Researcher: A tyrosine on a helix of Survivin, from Lophotrochozoa, offers its broad aromatic ring to a 92-residue minibinder.

The target sequence is: MASRGNKQEEFGKEFDMRFIHNRLASYSDWPFGEDCSCTPEKMAKAGFFHCPTENEPDLVKCYVCLKELDGWEPSDDPWLEHKRHSGKCPFLDYCNPDCSKKMTIENFLKLEKERQIILVRKEYSNVLEQVSVYSKQARKQMEVIVNKN

The starting binder is: SFIERIEKELAKKFIKFLEEFRSETNVDDKQELLESIIEDIIDVLRDAFEEDVDDDEDDEVVQELFKHLDKTFKLLRRIVNNDDFFDDFFSN

Structure prediction before any mutation:
Amino acid sequence: MASRGNKQEEFGKEFDMRFIHNRLASYSDWPFGEDCSCTPEKMAKAGFFHCPTENEPDLVKCYVCLKELDGWEPSDDPWLEHKRHSGKCPFLDYCNPDCSKKMTIENFLKLEKERQIILVRKEYSNVLEQVSVYSKQARKQMEVIVNKN
Amino acid sequence: SFIERIEKELAKKFIKFLEEFRSETNVDDKQELLESIIEDIIDVLRDAFEEDVDDDEDDEVVQELFKHLDKTFKLLRRIVNNDDFFDDFFSN
Repeated sequence: MASRGNKQEEFGKEFDMRFIHNRLASYSDWPFGEDCSCTPEKMAKAGFFHCPTENEPDLVKCYVCLKELDGWEPSDDPWLEHKRHSGKCPFLDYCNPDCSKKMTIENFLKLEKERQIILVRKEYSNVLEQVSVYSKQARKQMEVIVNKN
Repeated sequence: SFIERIEKELAKKFIKFLEEFRSETNVDDKQELLESIIEDIIDVLRDAFEEDVDDDEDDEVVQELFKHLDKTFKLLRRIVNNDDFFDDFFSN
């Protein structure tokens, strides 16, 4: 109840990484300049948004396959690195390295379907893992109680 | 209206999904229900766009599509994370 009292933000605003301009805007203090291959513009065109941590200032994440990459070098091509590390990502099927062409509504919805399946499978898999961990802990605690006699 | 029709169709799909998902005990079958409701949501939106919207030319309608995607999939993720949500959602 108390955790549900906050106003929900509308979808499609500054947090929606489906839009390339939001992915581009996520880049802050990016360590590579305009004379590199891994520029924020090329990163955004390859589906990545910037999600740095204290230990990983160049950490990026694909909004579709959720693949996280860091350890970038100036000569890295973001599209090729995406393909190399997550070659089955649906983003790579529906977009091209240029991304200058407008995606059709039909292709957008096909990509959105695959994106949502990935997200839901990950969330449900996490729930199932939590249940398994708690069940094993409860079973072990029961065994300790029985053996204390 | 166009938006009201989408909301009515999505509500029908969600009510059926929630009843089936709540009663299902097999993990693999629950996962199949999750993939099926995702497909149903996308089908409803695709059909609405084929009937009522010119391609890519109407930014207001496209923005409403994104709003409905977000609301609908947030609701689905809450259901996935909390089985007791069914009781709250349908008011026991």

How do they meet?

Modeller: Binder helices 2 and 3 lie along the target's helical stretch from Ile105 to Leu128, which mixes hydrophobic and charged side chains and includes that tyrosine, Tyr124. All structures and binding outcomes here are computed, and none is confirmed by measurement. Each mutant is compared with the template, the best design so far.

Researcher: What does D70M do?

Modeller: It is predicted to impair binding. Asp70 in binder helix 3 rests against target Phe11. Methionine might seem a better neighbour for that ring, but the mutant cannot be placed reliably, so contacts leave the result unexplained.

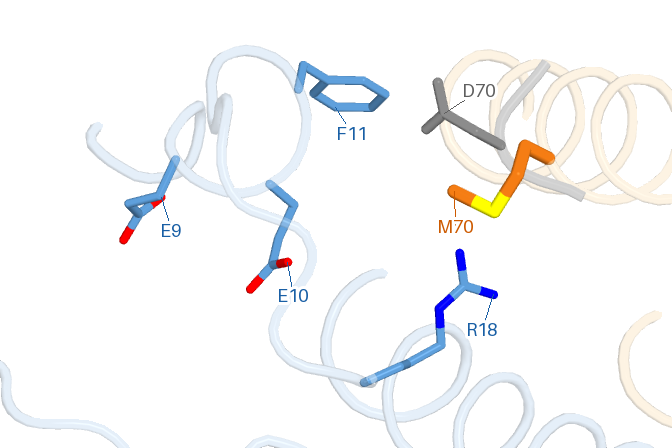
D70M is shown with the old side chain gray, the new one orange, and target Glu9, Glu10, Phe11 and Arg18 blue. In every panel, a dashed line is a polar contact in that particular model; only those that persist from model to model count as bonds in the text.

Researcher: And I42W/L65Y?

Modeller: The pair is predicted to be strongly deleterious. Binder Ile42, in helix 2, sits against target Leu109 and Lys113, while binder Leu65 grazes that leucine. Two larger rings may crowd this spot, though the mutant's placement is uncertain.

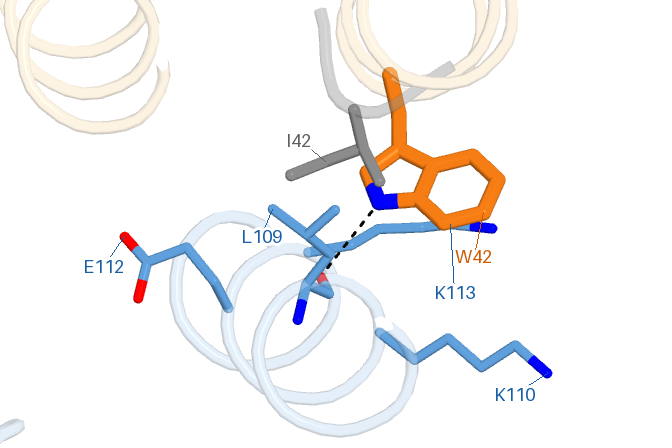
I42W appears with target Leu109, Lys110, Glu112 and Lys113.

Researcher: How does L34Y/E50F/L76W fare?

Modeller: It is far inferior by the score. Both binder leucines touch target Val120, and binder Glu50 lies near the like charge of target Glu106. No dependable complex emerges. Any relief from removing that repulsion may be outweighed by the added bulk.

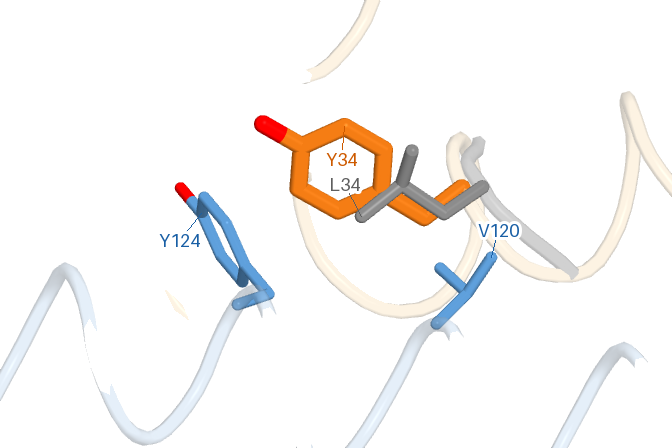
L34Y is overlaid on the template's pose beside target Val120 and Tyr124.

Researcher: What about I38F/R46V/F85Y?

Modeller: These changes are predicted to diminish binding. In binder helix 2, Ile38 nestles among target Lys113, Gln116, Ile117 and Val120. Binder Arg46 meets target Leu109, while the binder's loop residue Phe85 has no stable partner. A ring may fit poorly at position 38, but the new geometry is unresolved and no change is isolated.

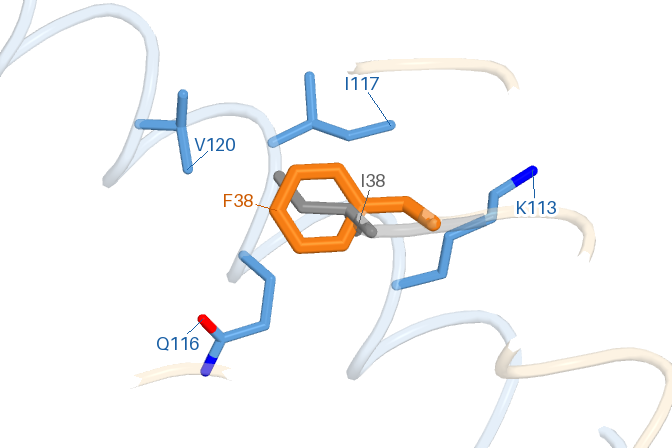
I38F is drawn among target Lys113, Gln116, Ile117 and Val120.

Researcher: And I42V/L45S/L69Y?

Modeller: That mutant is inferior by the score. It shrinks two binder side chains near target Leu109 and enlarges binder Leu69, which touches target Phe108 and Glu112. Lost hydrophobic surface or crowding could be responsible, with no trustworthy structure to distinguish them.

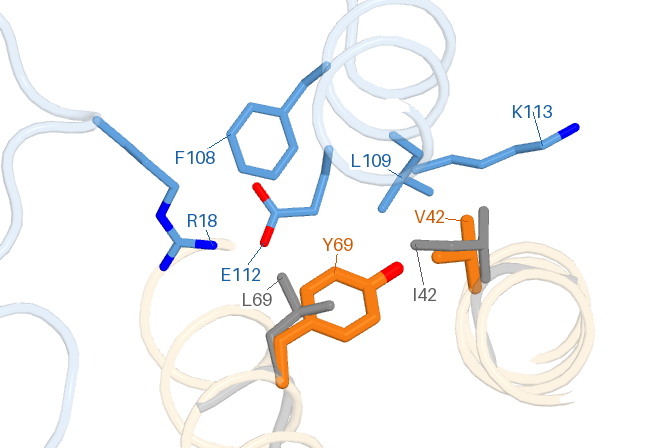
I42V/L69Y is overlaid on the template's pose near target Phe108, Leu109, Glu112 and Lys113.

Researcher: What happens with V80I?

Modeller: It is predicted to improve binding and becomes the template. Val80 in binder helix 3 touches target Glu123 and Tyr124; isoleucine, one carbon larger, also reaches target Val120. Fuller packing here apparently outweighs the contacts that binder Lys30 and Leu76 lose.

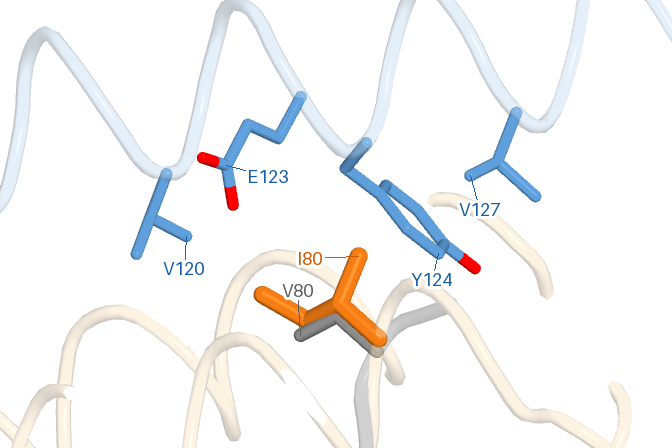
V80I appears with target Val120, Glu123, Tyr124 and Val127.

Researcher: How about Q31T/L34Q/R77Y?

Modeller: It is predicted to impair binding severely. Binder Gln31 and Leu34 lie against target Tyr124, and binder Arg77 hydrogen-bonds to target Gln116. Making the leucine polar or replacing the flexible arginine could disrupt these contacts, but the mutant's arrangement is unclear.

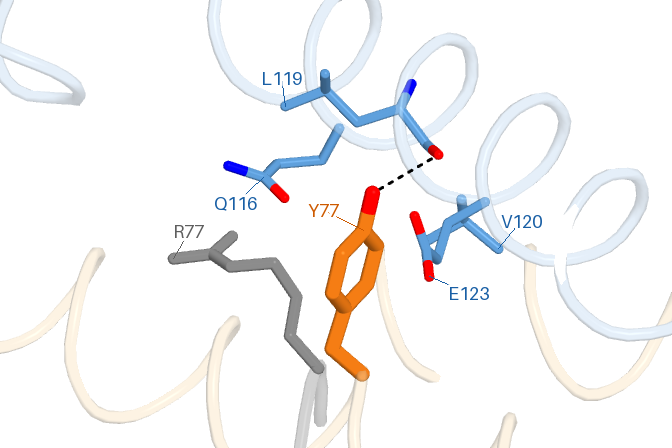
R77Y is shown beside target Gln116, Leu119, Val120 and Glu123.

Researcher: And I42L/F49I/F89N?

Modeller: This one is far inferior by the score. Binder residue 42 trades target Leu109 for Glu112, and binder residue 49 keeps target Ile105 but also loses Leu109. Position 89 has no lasting contact either way. The binder shifts, perhaps because it covers that leucine less well.

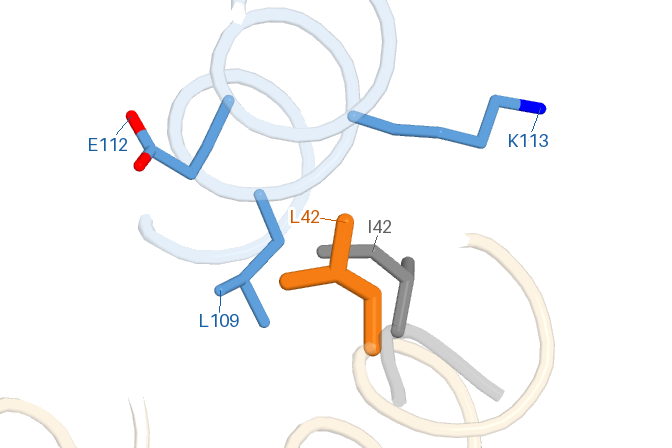
I42L is drawn with target Leu109, Glu112 and Lys113.

Researcher: What does I80M do?

Modeller: Methionine is predicted to boost binding and is carried forward. It keeps target Glu123 and Tyr124 while giving up Val120, and binder Arg77 gains a salt bridge to that glutamate. The longer, unbranched chain may let its neighbour settle more favorably.

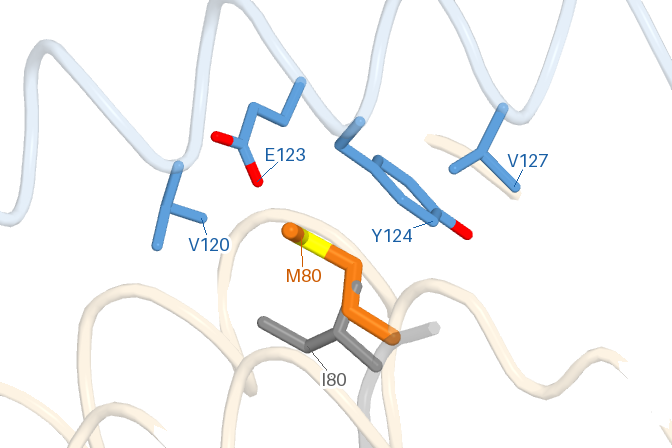
I80M appears among target Val120, Glu123, Tyr124 and Val127.

Researcher: And F73Y?

Modeller: The added hydroxyl is predicted to be deleterious. This ring in binder helix 3 moves from target Gln116 to Leu119 and Val120. Binder Phe85 gains target Val131, while binder Ile42 loses target Glu112. Accommodating a polar tip may draw the ring out of a better seat.

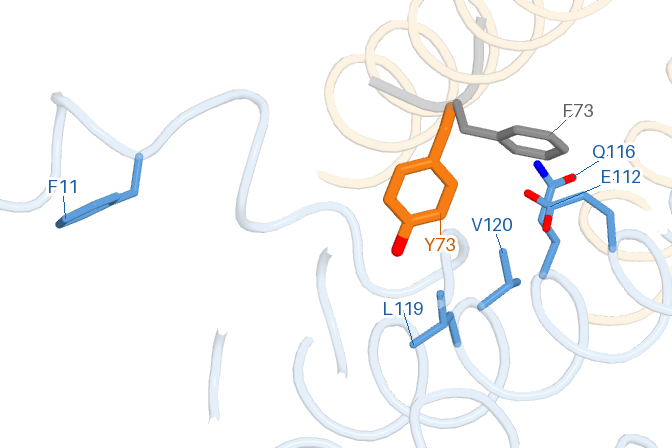
F73Y is shown with target Phe11, Glu112, Gln116, Leu119 and Val120.

Researcher: What about R78K/N82K?

Modeller: The pair is predicted to be neutral, so the template stays. Neither helix 3 position holds the target before or after. Binder Asn81 gains a hydrogen bond to target Glu123, without evident benefit.

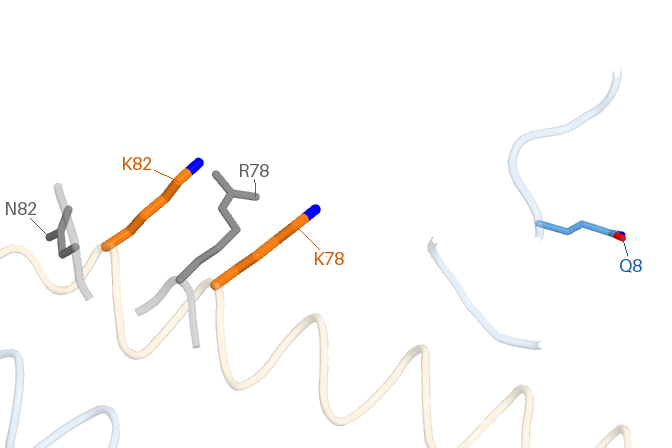
R78K/N82K is drawn with target Gln8.

Researcher: How does L69D fare?

Modeller: It is predicted to diminish binding sharply. Leu69 in binder helix 3 lies against target Phe108 and Glu112. The mutant has no reliable placement, but aspartate would plausibly remove hydrophobic cover from the ring and repel the glutamate.

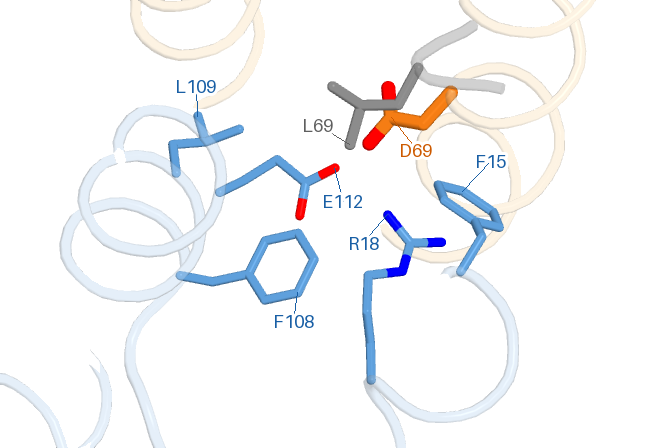
L69D is overlaid on the template's pose near target Arg18, Phe108, Leu109 and Glu112.

Researcher: And I37A/F86A?

Modeller: It is superior by the score, and both changes are kept. The binder's loop residue 86 loses target Val127 and Val131, while position 37 in helix 2 has no consistent contact in either form. Elsewhere, binder Phe49 gains target Leu109, and binder Gln63 and Phe66 gain target Phe11. Trimming may let the helices reseat, though neither alanine can be credited alone.

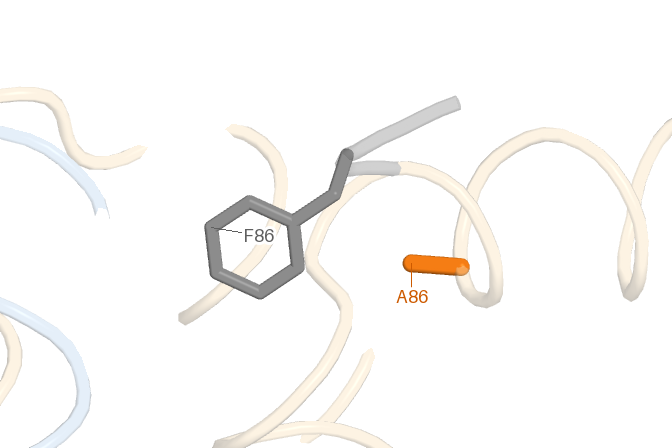
F86A is shown with the old binder laid onto the new pose and no target residue near enough to draw.

Researcher: What happens with V27L/I42V/F49Y?

Modeller: These helix 2 changes are predicted to be highly deleterious. Binder Leu27 keeps target Leu128 and adds Val131 and a backbone hydrogen bond to Tyr124. However, binder Val42 loses target Glu112, and binder Tyr49, Leu45 and Phe66 all leave target Leu109. New contacts, including binder Arg46 on that leucine, seem not to compensate.

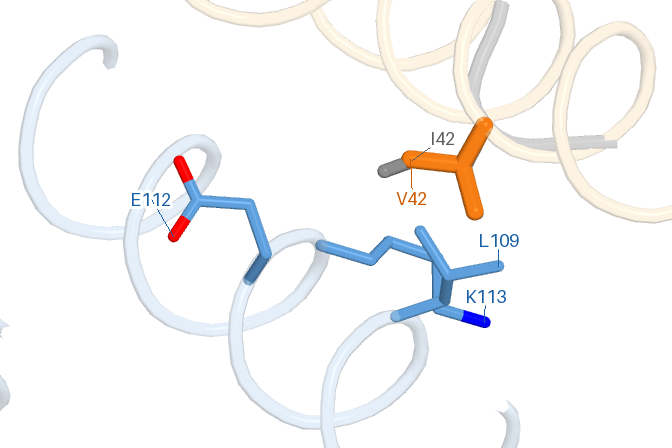
I42V appears beside target Leu109, Glu112 and Lys113.

Researcher: How about F21Y/V53K/A86G?

Modeller: The combination is predicted to be beneficial and becomes the template. Tyr21 in binder helix 1 newly brushes target Tyr124, while loop positions 53 and 86 still lack stable partners. Binder Glu35, Glu57 and Arg77 gain packing against target Arg121, Ile105 and Val120, respectively. The benefit may therefore be indirect, and its source cannot be singled out.

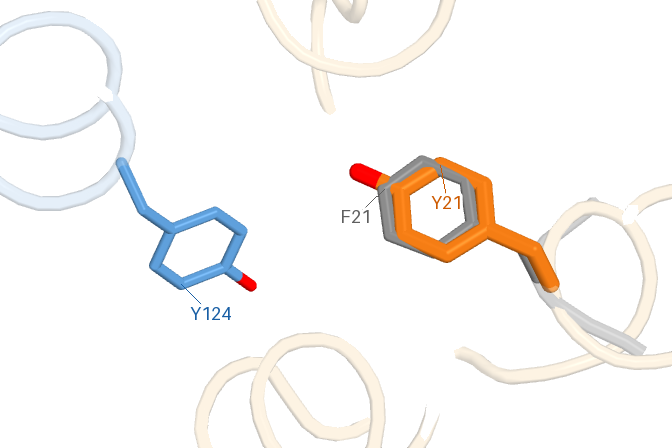
F21Y is drawn beside target Tyr124.

Researcher: And E35D?

Modeller: It is predicted to impair binding greatly. Glu35 in binder helix 2 lies along target Ile117 and Arg121 and forms a salt bridge with the arginine. Aspartate keeps the charge but is one carbon shorter, and gives no convincing complex. Reach probably matters here.

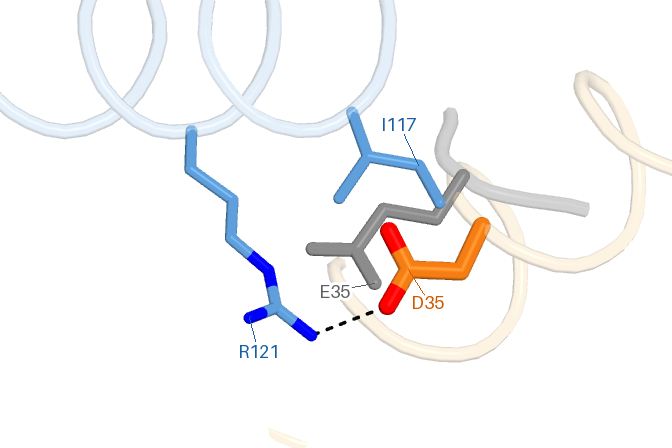
E35D is shown with target Ile117 and Arg121.

Researcher: What does E57T do?

Modeller: It is predicted to leave binding about the same and is not kept. The binder's loop glutamate touches target Ile105 and threonine makes no persistent contact, which suggests this interaction contributes little.

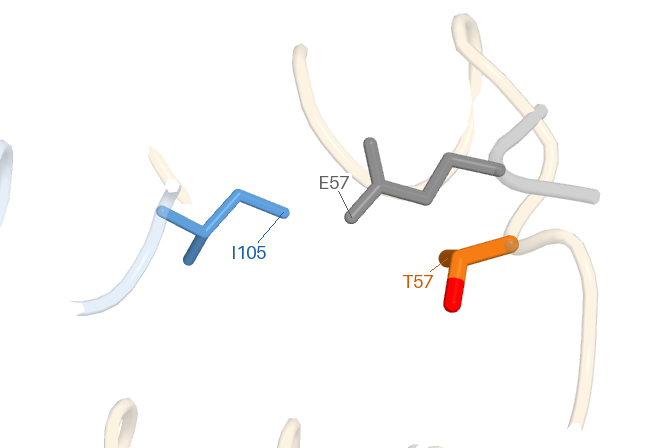
E57T appears near target Ile105.

Researcher: And F49Y/M80A?

Modeller: That mutant is far inferior by the score. Binder Tyr49 again keeps target Ile105 but loses Leu109. In this template Met80 presses against target Val120, Glu123 and Tyr124, whereas alanine only skims Glu123, Tyr124 and Val127. Contacts with target Phe11 also disappear, despite gains elsewhere by binder Arg77 and Asn81. Thinner packing at either changed position could explain the drop.

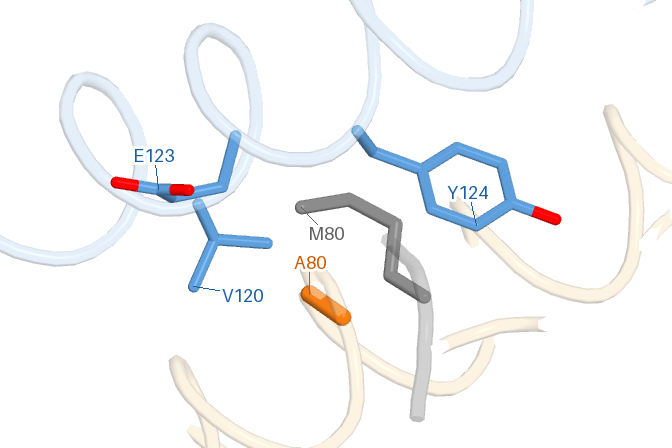
M80A is drawn with target Val120, Glu123, Tyr124 and Val127.

Researcher: Which design is best overall?

Modeller: The one carrying F21Y/I37A/V53K/V80M/F86G. It is far superior to the start by the score, and its interface is predicted with confidence.

Its sequence is: SFIERIEKELAKKFIKFLEEYRSETNVDDKQELLESAIEDIIDVLRDAFEEDKDDDEDDEVVQELFKHLDKTFKLLRRIMNNDDFGDDFFSN

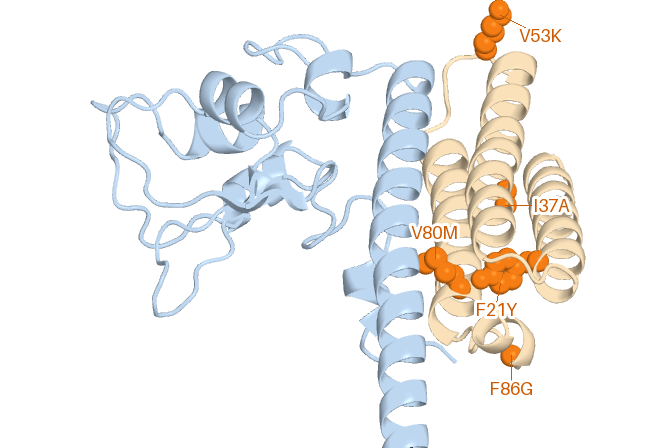
The whole final complex has the target pale blue and the binder pale orange, with side chains that differ from the start as orange spheres.

Researcher: What does this target want from a binder?

Modeller: The predictions favor a hydrophobic strip along the target helix. Binder Ile42, Leu45, Phe49 and Phe66 surround target Leu109, while binder Leu34, Ile38 and Met80 cover the region around target Val120 and Tyr124. Beyond them, binder Phe85, Phe89 and Phe90 meet the target from Val127 to Ser135, though their individual worth is untested.

On the binder, single changes favor methionine over isoleucine over valine at 80, phenylalanine over tyrosine at 73, and leucine over aspartate at 69. They also favor glutamate at 35, long enough to reach target Arg121, and aspartate at 70, which pairs with target Arg18 in the final model.

The predictions argue against uncovering target Leu109 or putting bulky rings in place of the binder's central leucines and isoleucines, although that evidence comes from combined changes.